A nanobody against a copper(I)-binding protein

The target, a copper(I)-binding protein from Betaproteobacteria: MKKNHFLTAIALALAASASTVHAHDDAYLDTQKAPHGGQLRMAGLYHLELVLDKSSPVIADKSVLVYVTDHAGQKISTANATGSATILAAKAKATVALVPDGDNRLKGVGRFASTPDMKVVITLTAKGQPPETARFTPLATMQDEHMDHSKH

The starting nanobody (VHH): QVQLQESGGGLVQPGGSLRLSCAASGFTFSDYYMSWVRQAPGEGREWVSRINTDGGPLYYADSVKGRFTIARDNVKNTLYLLMDSLKSDDTAVYYCAREAYDPLRGLTTDYWGQGTQVTVSS

Folding the sequences together gives this model.
Amino acid sequence: MKKNHFLTAIALALAASASTVHAHDDAYLDTQKAPHGGQLRMAGLYHLELVLDKSSPVIADKSVLVYVTDHAGQKISTANATGSATILAAKAKATVALVPDGDNRLKGVGRFASTPDMKVVITLTAKGQPPETARFTPLATMQDEHMDHSKH
Amino acid sequence: QVQLQESGGGLVQPGGSLRLSCAASGFTFSDYYMSWVRQAPGEGREWVSRINTDGGPLYYADSVKGRFTIARDNVKNTLYLLMDSLKSDDTAVYYCAREAYDPLRGLTTDYWGQGTQVTVSS
Repeated sequence: MKKNHFLTAIALALAASASTVHAHDDAYLDTQKAPHGGQLRMAGLYHLELVLDKSSPVIADKSVLVYVTDHAGQKISTANATGSATILAAKAKATVALVPDGDNRLKGVGRFASTPDMKVVITLTAKGQPPETARFTPLATMQDEHMDHSKH
Repeated sequence: QVQLQESGGGLVQPGGSLRLSCAASGFTFSDYYMSWVRQAPGEGREWVSRINTDGGPLYYADSVKGRFTIARDNVKNTLYLLMDSLKSDDTAVYYCAREAYDPLRGLTTDYWGQGTQVTVSS
């Protein structure tokens, strides 16, 4: 008979860390590393990460990606969800349908500019749940380049 | 021209399995979400499943969850539906459908195949 002393059973320290992600305000979320390089915001019981092209200041067809997690950072399937993005940039408004794109992601494509003062409102509707809304300023960190200069 | 051609249907006993295929041509297959839609005799159309461009499943009807699997092969431009544990209620014509994205409306179906008959008969 083979050796049978696998005592690798004790890794219970993870349960306490599940409650440490409390995205109570935007400033706290901005200190967190977003898994996809986007901006994190609370929408009800969800965290939403908005990813879009930040480099194109002209109106063009561009993707909008939204990743959905719970407050502990665990992925939430978007299979039964839809959403919308309202984008205010360069004194123009774009509305973009967000559709399931696999795993925990929603995707849409719309025509908009990515300007330093742009604002994005995401509405997420999961099946059988009320709509949840989050407000984003995806380029606000770039507008805060003074923080980087003040650290030097 | 856009063409969607289904195959793999047939007569099967309850509890059996089938694999449906849909050969796509006339467009860049990997750029489109795809769906399977079925229509039973005298019934409306029912969306069975949908898949994204990268092969991630997006939707299954409650009636098929855990029994059916949608898949795609973007090299062969082929959409699949693997059907297990078939029931008499699965008897229908199954259509391959291409989903078009509209920024205001989301996904809509713009092309359909001719369909393949699935008959589950005891």

Residues are numbered sequentially along each chain, with no antibody numbering scheme. The structures and the effects on binding all come from computation, and none has been measured.

The site lies mostly on strands, running from target Thr95 to Gly110 and passing through a loop at Asp103. In the starting design, binder Tyr33 in CDR1 rests on target Val99 and hydrogen bonds to Asp101. From CDR2, Asn52 bonds to the backbone of that aspartate, and Leu58 lies against target Pro100 and Asp101. In CDR3, Tyr101 covers target Gly108 and Val109 while bonding to the backbone of Ala97 and Val109. Binder Pro103 pairs its main chain with that of target Ala97, and binder Leu107 leans on target Val99.

1. Pro57Ser, in CDR2, ranks far worse than the start. The proline only grazes target Gly102, yet the serine variant cannot be placed reliably on the target. So slight a contact does not explain the loss, and the rigid ring may matter more for the shape of the loop. The start remains the running best.

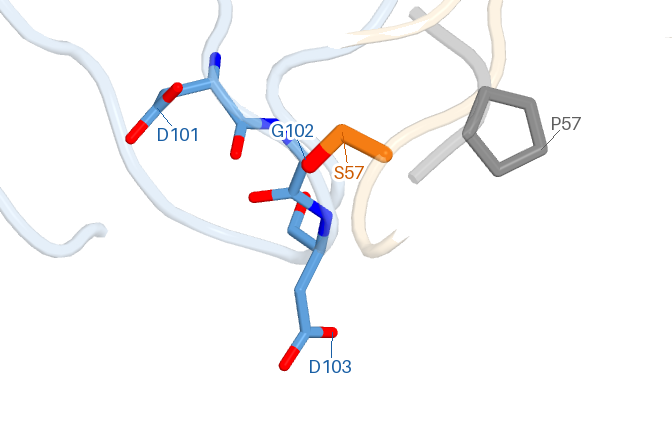
Pro57Ser overlaid on the earlier pose, with the old side chain in gray, the new one in orange and target Asp101, Gly102 and Asp103 in blue. Dashes in these pictures mark polar contacts in a single prediction; the description keeps to bonds found in a majority of the models.

2. With Gly56Leu in CDR2 and Pro103Arg in CDR3, predicted affinity increases. Gly56 has no lasting contact, whereas the leucine settles against target Gly102, where the lack of a side chain lets a nonpolar group approach the backbone. Arg103 keeps the main-chain bond to target Ala97, adds a salt bridge to Asp61 and lies along Arg111. Either mutation could account for the gain, and both pass into the running best.

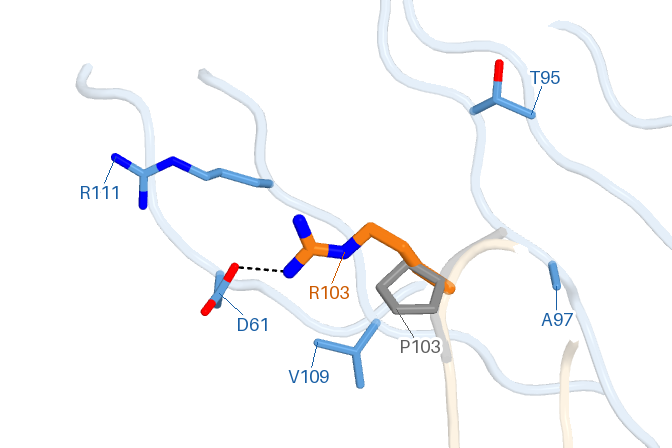
Pro103Arg with target Asp61, Thr95, Ala97, Val109 and Arg111.

3. Leu58Ile in CDR2 is paired with Leu107Phe in CDR3, and the design ranks much worse. In the running best, these leucines touch target Asp101 and Val99 respectively, while the variant has no dependable binding geometry. Isoleucine branches closer to the backbone and phenylalanine is larger and flatter, so shape probably matters as well as hydrophobicity in at least one place. Both leucines stay.

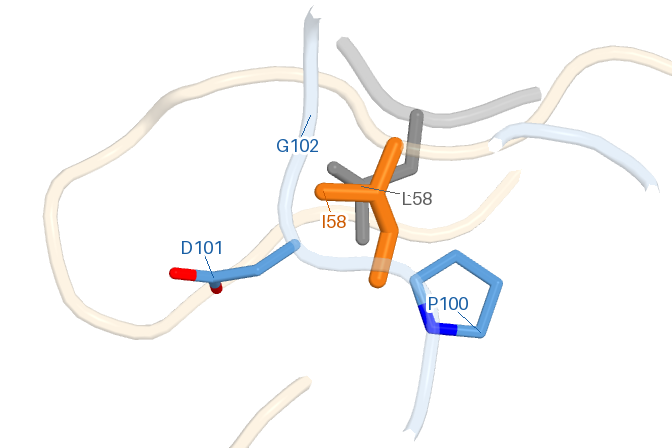
Leu58Ile beside target Pro100, Asp101 and Gly102.

4. Asn52Arg in CDR2 and Leu104Ile in CDR3 together decrease predicted affinity sharply. Asn52 hydrogen bonds to target Asp101, and Leu104 just brushes target Thr95 and Ala97. An arginine near an aspartate looks attractive, but it may be too long for a spot that asparagine already reaches. This is conjecture, since the variant's placement is uncertain and the isoleucine could contribute. Neither is kept.

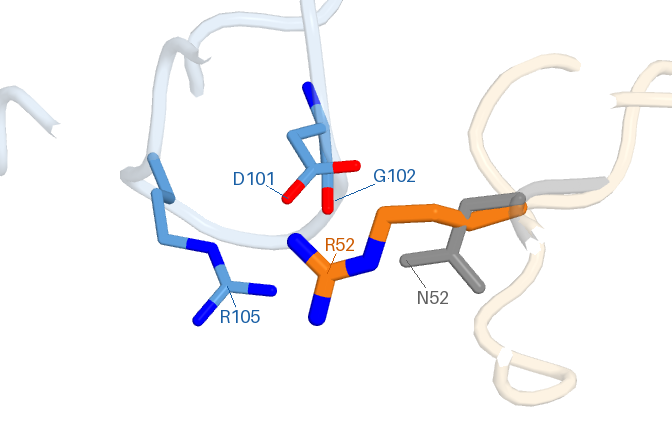
Asn52Arg on the earlier pose, near target Asp101, Gly102 and Arg105.

5. The combination of Leu56Ile and Arg103Tyr ranks far worse than the running best. Tyrosine lacks the charge for the salt bridge to target Asp61, and isoleucine may fit less well than leucine over target Gly102. No convincing complex emerges to help tell these explanations apart, and the running best retains Leu56 and Arg103.

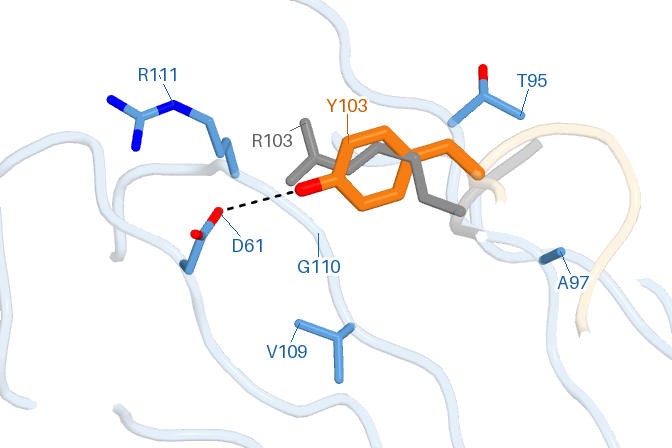
Arg103Tyr among target Asp61, Thr95, Ala97 and Arg111.

6. For Tyr101Val, in CDR3, predicted affinity decreases steeply. The tyrosine spreads over target Val99, Gly108 and Val109 and hydrogen bonds to the backbone of Ala97 and Val109. Valine has neither the broad ring nor the hydroxyl, and is probably too short to cover this patch of strand. The binder's position becomes uncertain, and the mutation is dropped.

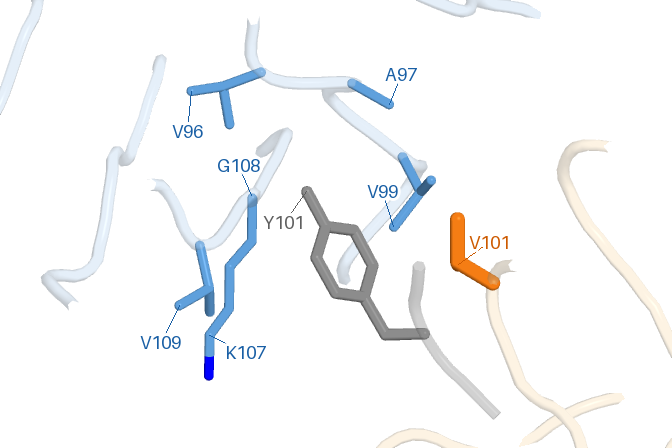
Tyr101Val on the earlier pose, with target Ala97, Val99, Gly108 and Val109.

7. Tyr101Phe with Arg103Gly, both in CDR3, ranks better and becomes the running best. Phenylalanine gives up the tyrosine's hydrogen bonds but still covers target Val99, Gly108 and Val109, and now meets Lys107 too. Glycine loses the contacts with target Asp61 and Arg111 while preserving the main-chain bond to Ala97. The gain cannot be assigned to either mutation, but the hydroxyl and the salt bridge are dispensable in this combination. Set beside the valine result, this suggests that the ring is the useful part of binder residue 101.

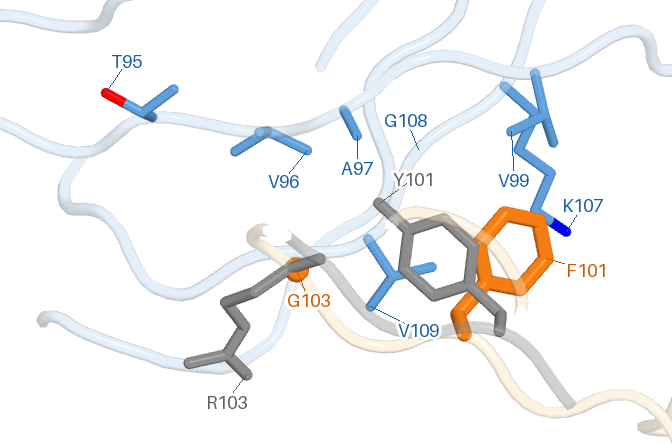
Tyr101Phe and Arg103Gly against target Ala97, Val99, Lys107, Gly108 and Val109.

8. Arg105Leu and Gly106Leu, neighbors in the binder's CDR3, bring a large decrease in predicted affinity. Both original residues skim target Ala97, the glycine also skimming Val99, and these faint contacts do little to explain why the variant finds no clear binding mode. The loop may need glycine's small size or backbone freedom, or a polar residue just before it. The running best is unchanged.

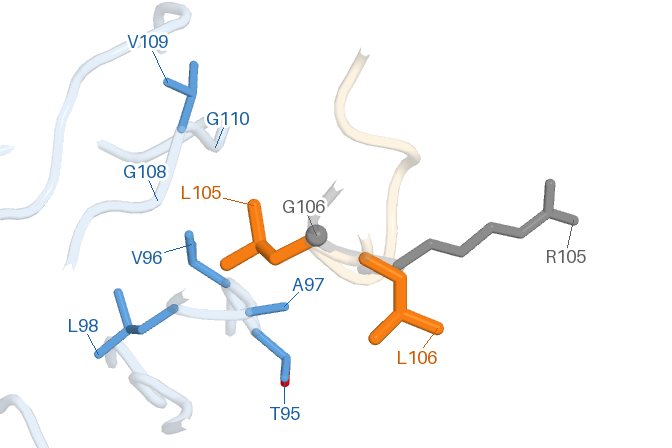
Arg105Leu and Gly106Leu on the earlier pose, near target Val96, Ala97 and Leu98.

9. When Phe101His and Leu104Met are made together in CDR3, the design ranks much worse. Phe101 lies across target Val99 and Lys107 to Val109, and Leu104 by now rests on target Thr95. Histidine's smaller, more polar ring may suit this surface poorly, although the flexible methionine could also be responsible. The modelled complex is too uncertain to read, and both mutations are discarded.

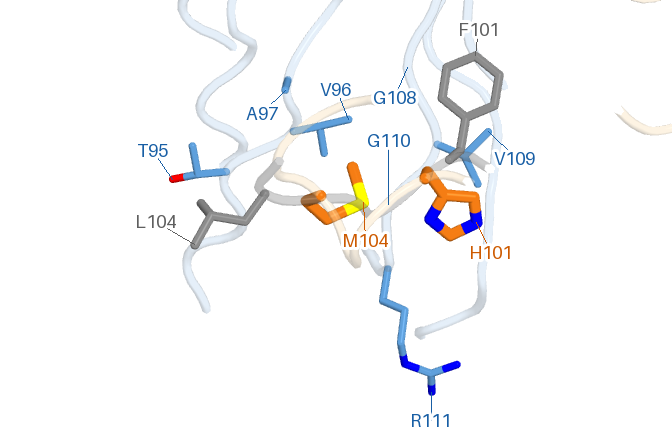
Phe101His and Leu104Met on the earlier pose, with target Thr95, Ala97, Gly108 and Val109.

10. Tyr33Arg, in CDR1, greatly decreases predicted affinity. The tyrosine hydrogen bonds to target Asp101, and although arginine could in principle pair with that carboxylate, the variant has no trustworthy placement. The likely reading is that a stiff ring presenting a hydroxyl suits this spot better than a long, mobile cation. Tyr33 stays.

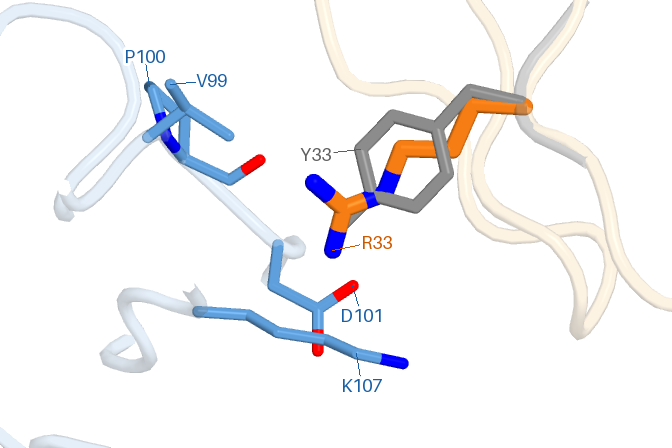
Tyr33Arg on the earlier pose, beside target Val99, Pro100, Asp101 and Lys107.

11. A design carrying Asn52Tyr in CDR2 and Gly106Ile in CDR3 ranks far worse. Asn52 bonds to both the side chain and the backbone of target Asp101, while Gly106 sits just within reach of target Ala97 and Val99. Both replacements add bulk, and the binder no longer docks convincingly. Crowding would fit trials 4 and 8 as well, but neither position has been changed alone. The pair is set aside.

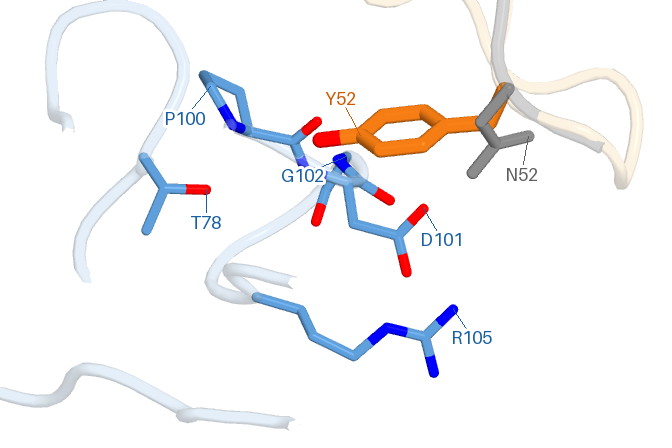
Asn52Tyr on the earlier pose, near target Pro100, Asp101, Gly102 and Arg105.

12. With Gly103Asn, in CDR3, predicted affinity increases. Asparagine maintains the main-chain bond to target Ala97 and adds a hydrogen bond to the backbone of Thr95. A short amide is a natural partner for a strand's free peptide groups, which plausibly explains the gain. The interface also adjusts elsewhere: binder Tyr33 gains a bond to the backbone of target Pro100, while binder Phe101 and Leu104 stop packing against target Val99 and Thr95 respectively. Asn103 joins the running best.

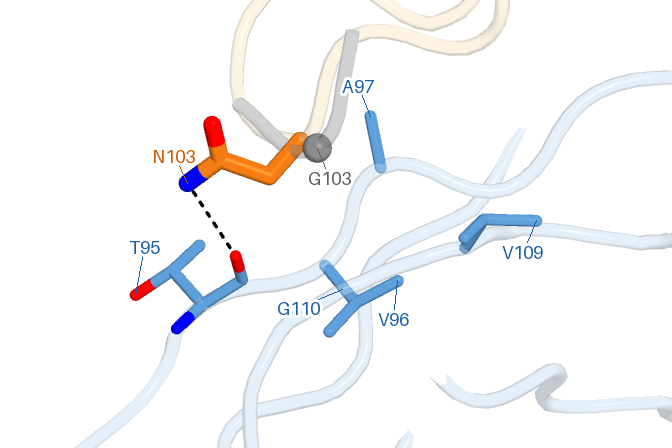
Gly103Asn with target Thr95, Val96 and Ala97.

13. Asp54Gln, in CDR2, ranks much worse. The aspartate forms a salt bridge with target Arg105, whereas the neutral glutamine holds no stable contact. The binder also shifts, and its Tyr33 and Asn103 lose their bonds to the backbone of target Pro100 and Thr95. The charge pair therefore seems to help set the orientation of the whole nanobody, and Asp54 is retained.

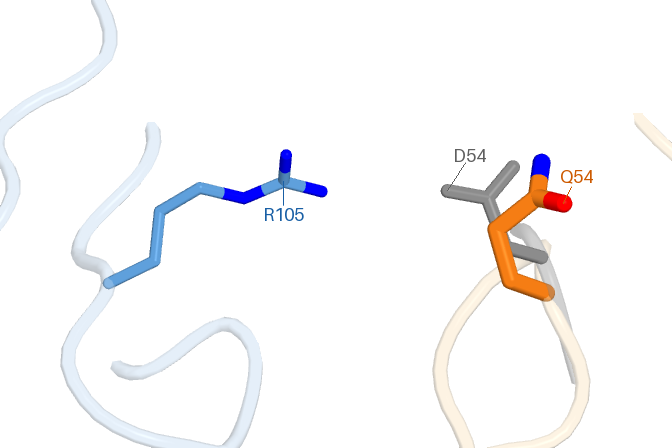
Asp54Gln and target Arg105.

14. On making Tyr33Val in CDR1 and Phe101Glu in CDR3, predicted affinity decreases by a wide margin. Valine's side chain cannot reproduce the tyrosine's hydrogen bonding around target Pro100 and Asp101, and glutamate puts a charge where a nonpolar ring covers target Lys107 to Val109. The nearby lysine apparently does not compensate. No reliable arrangement is predicted, the share of each mutation is unknown, and both aromatic residues stay.

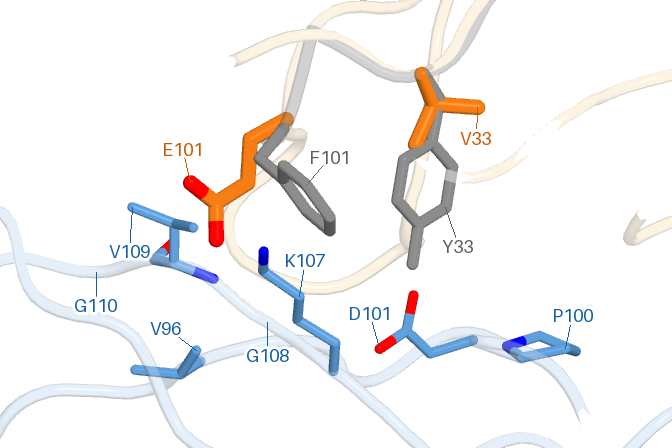
Phe101Glu and Tyr33Val on the earlier pose, with target Pro100, Asp101, Lys107, Gly108 and Val109.

15. Leu107Val, in CDR3, ranks worse than the running best. Leucine sits against target Val99, which the shorter valine scarcely reaches. As both are nonpolar, the loss is most simply read as a matter of length, and the leucine is kept.

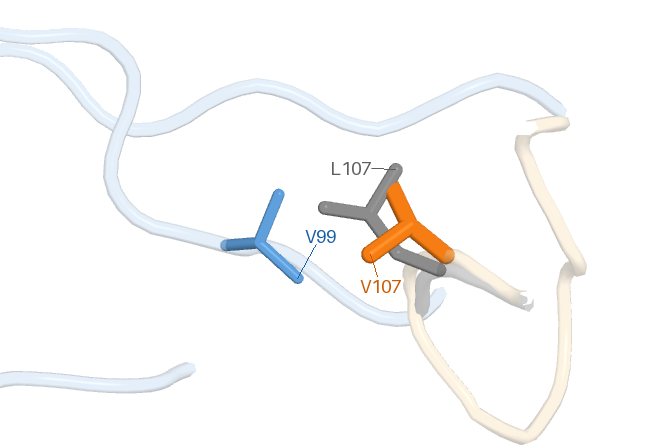
Leu107Val next to target Val99.

The best design overall comes from trial 12 and differs from the start by Gly56Leu, Tyr101Phe and Pro103Asn. It ranks far better than the start, and its interface is predicted with confidence.

Its sequence: QVQLQESGGGLVQPGGSLRLSCAASGFTFSDYYMSWVRQAPGEGREWVSRINTDGLPLYYADSVKGRFTIARDNVKNTLYLLMDSLKSDDTAVYYCAREAFDNLRGLTTDYWGQGTQVTVSS

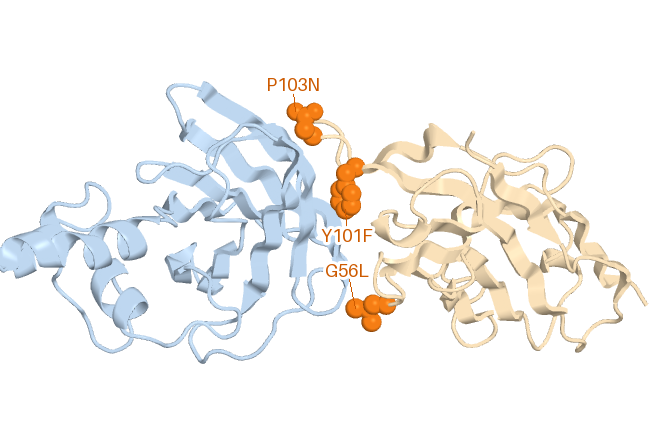
The whole final complex, with the target in pale blue, the binder in pale orange and the side chains that differ from the start as orange spheres.

The predictions favor a binder that combines precise polar contacts around target Asp101 and Arg105 with nonpolar cover over the strands. On the polar side, that means tyrosine at binder position 33 for target Pro100 and Asp101, and aspartate at 54 for target Arg105. On the nonpolar side, it means a phenyl ring at 101 over target Lys107 to Val109, and a side chain with leucine's reach at 107 for target Val99. At binder position 103 they favor a short amide that bonds to the backbone of target Thr95 while the main chain pairs with Ala97. Binder Asn52 and Leu58 at target Asp101, and Leu56 at target Gly102, complete the interface, though the evidence for these comes only from paired mutations.

The predictions disfavor removing the charge at binder position 54, shortening 101 or 107, putting arginine at 33 or exchanging Pro57 for serine. Less directly, they also argue against histidine or glutamate at 101 and added bulk at 52 or 106.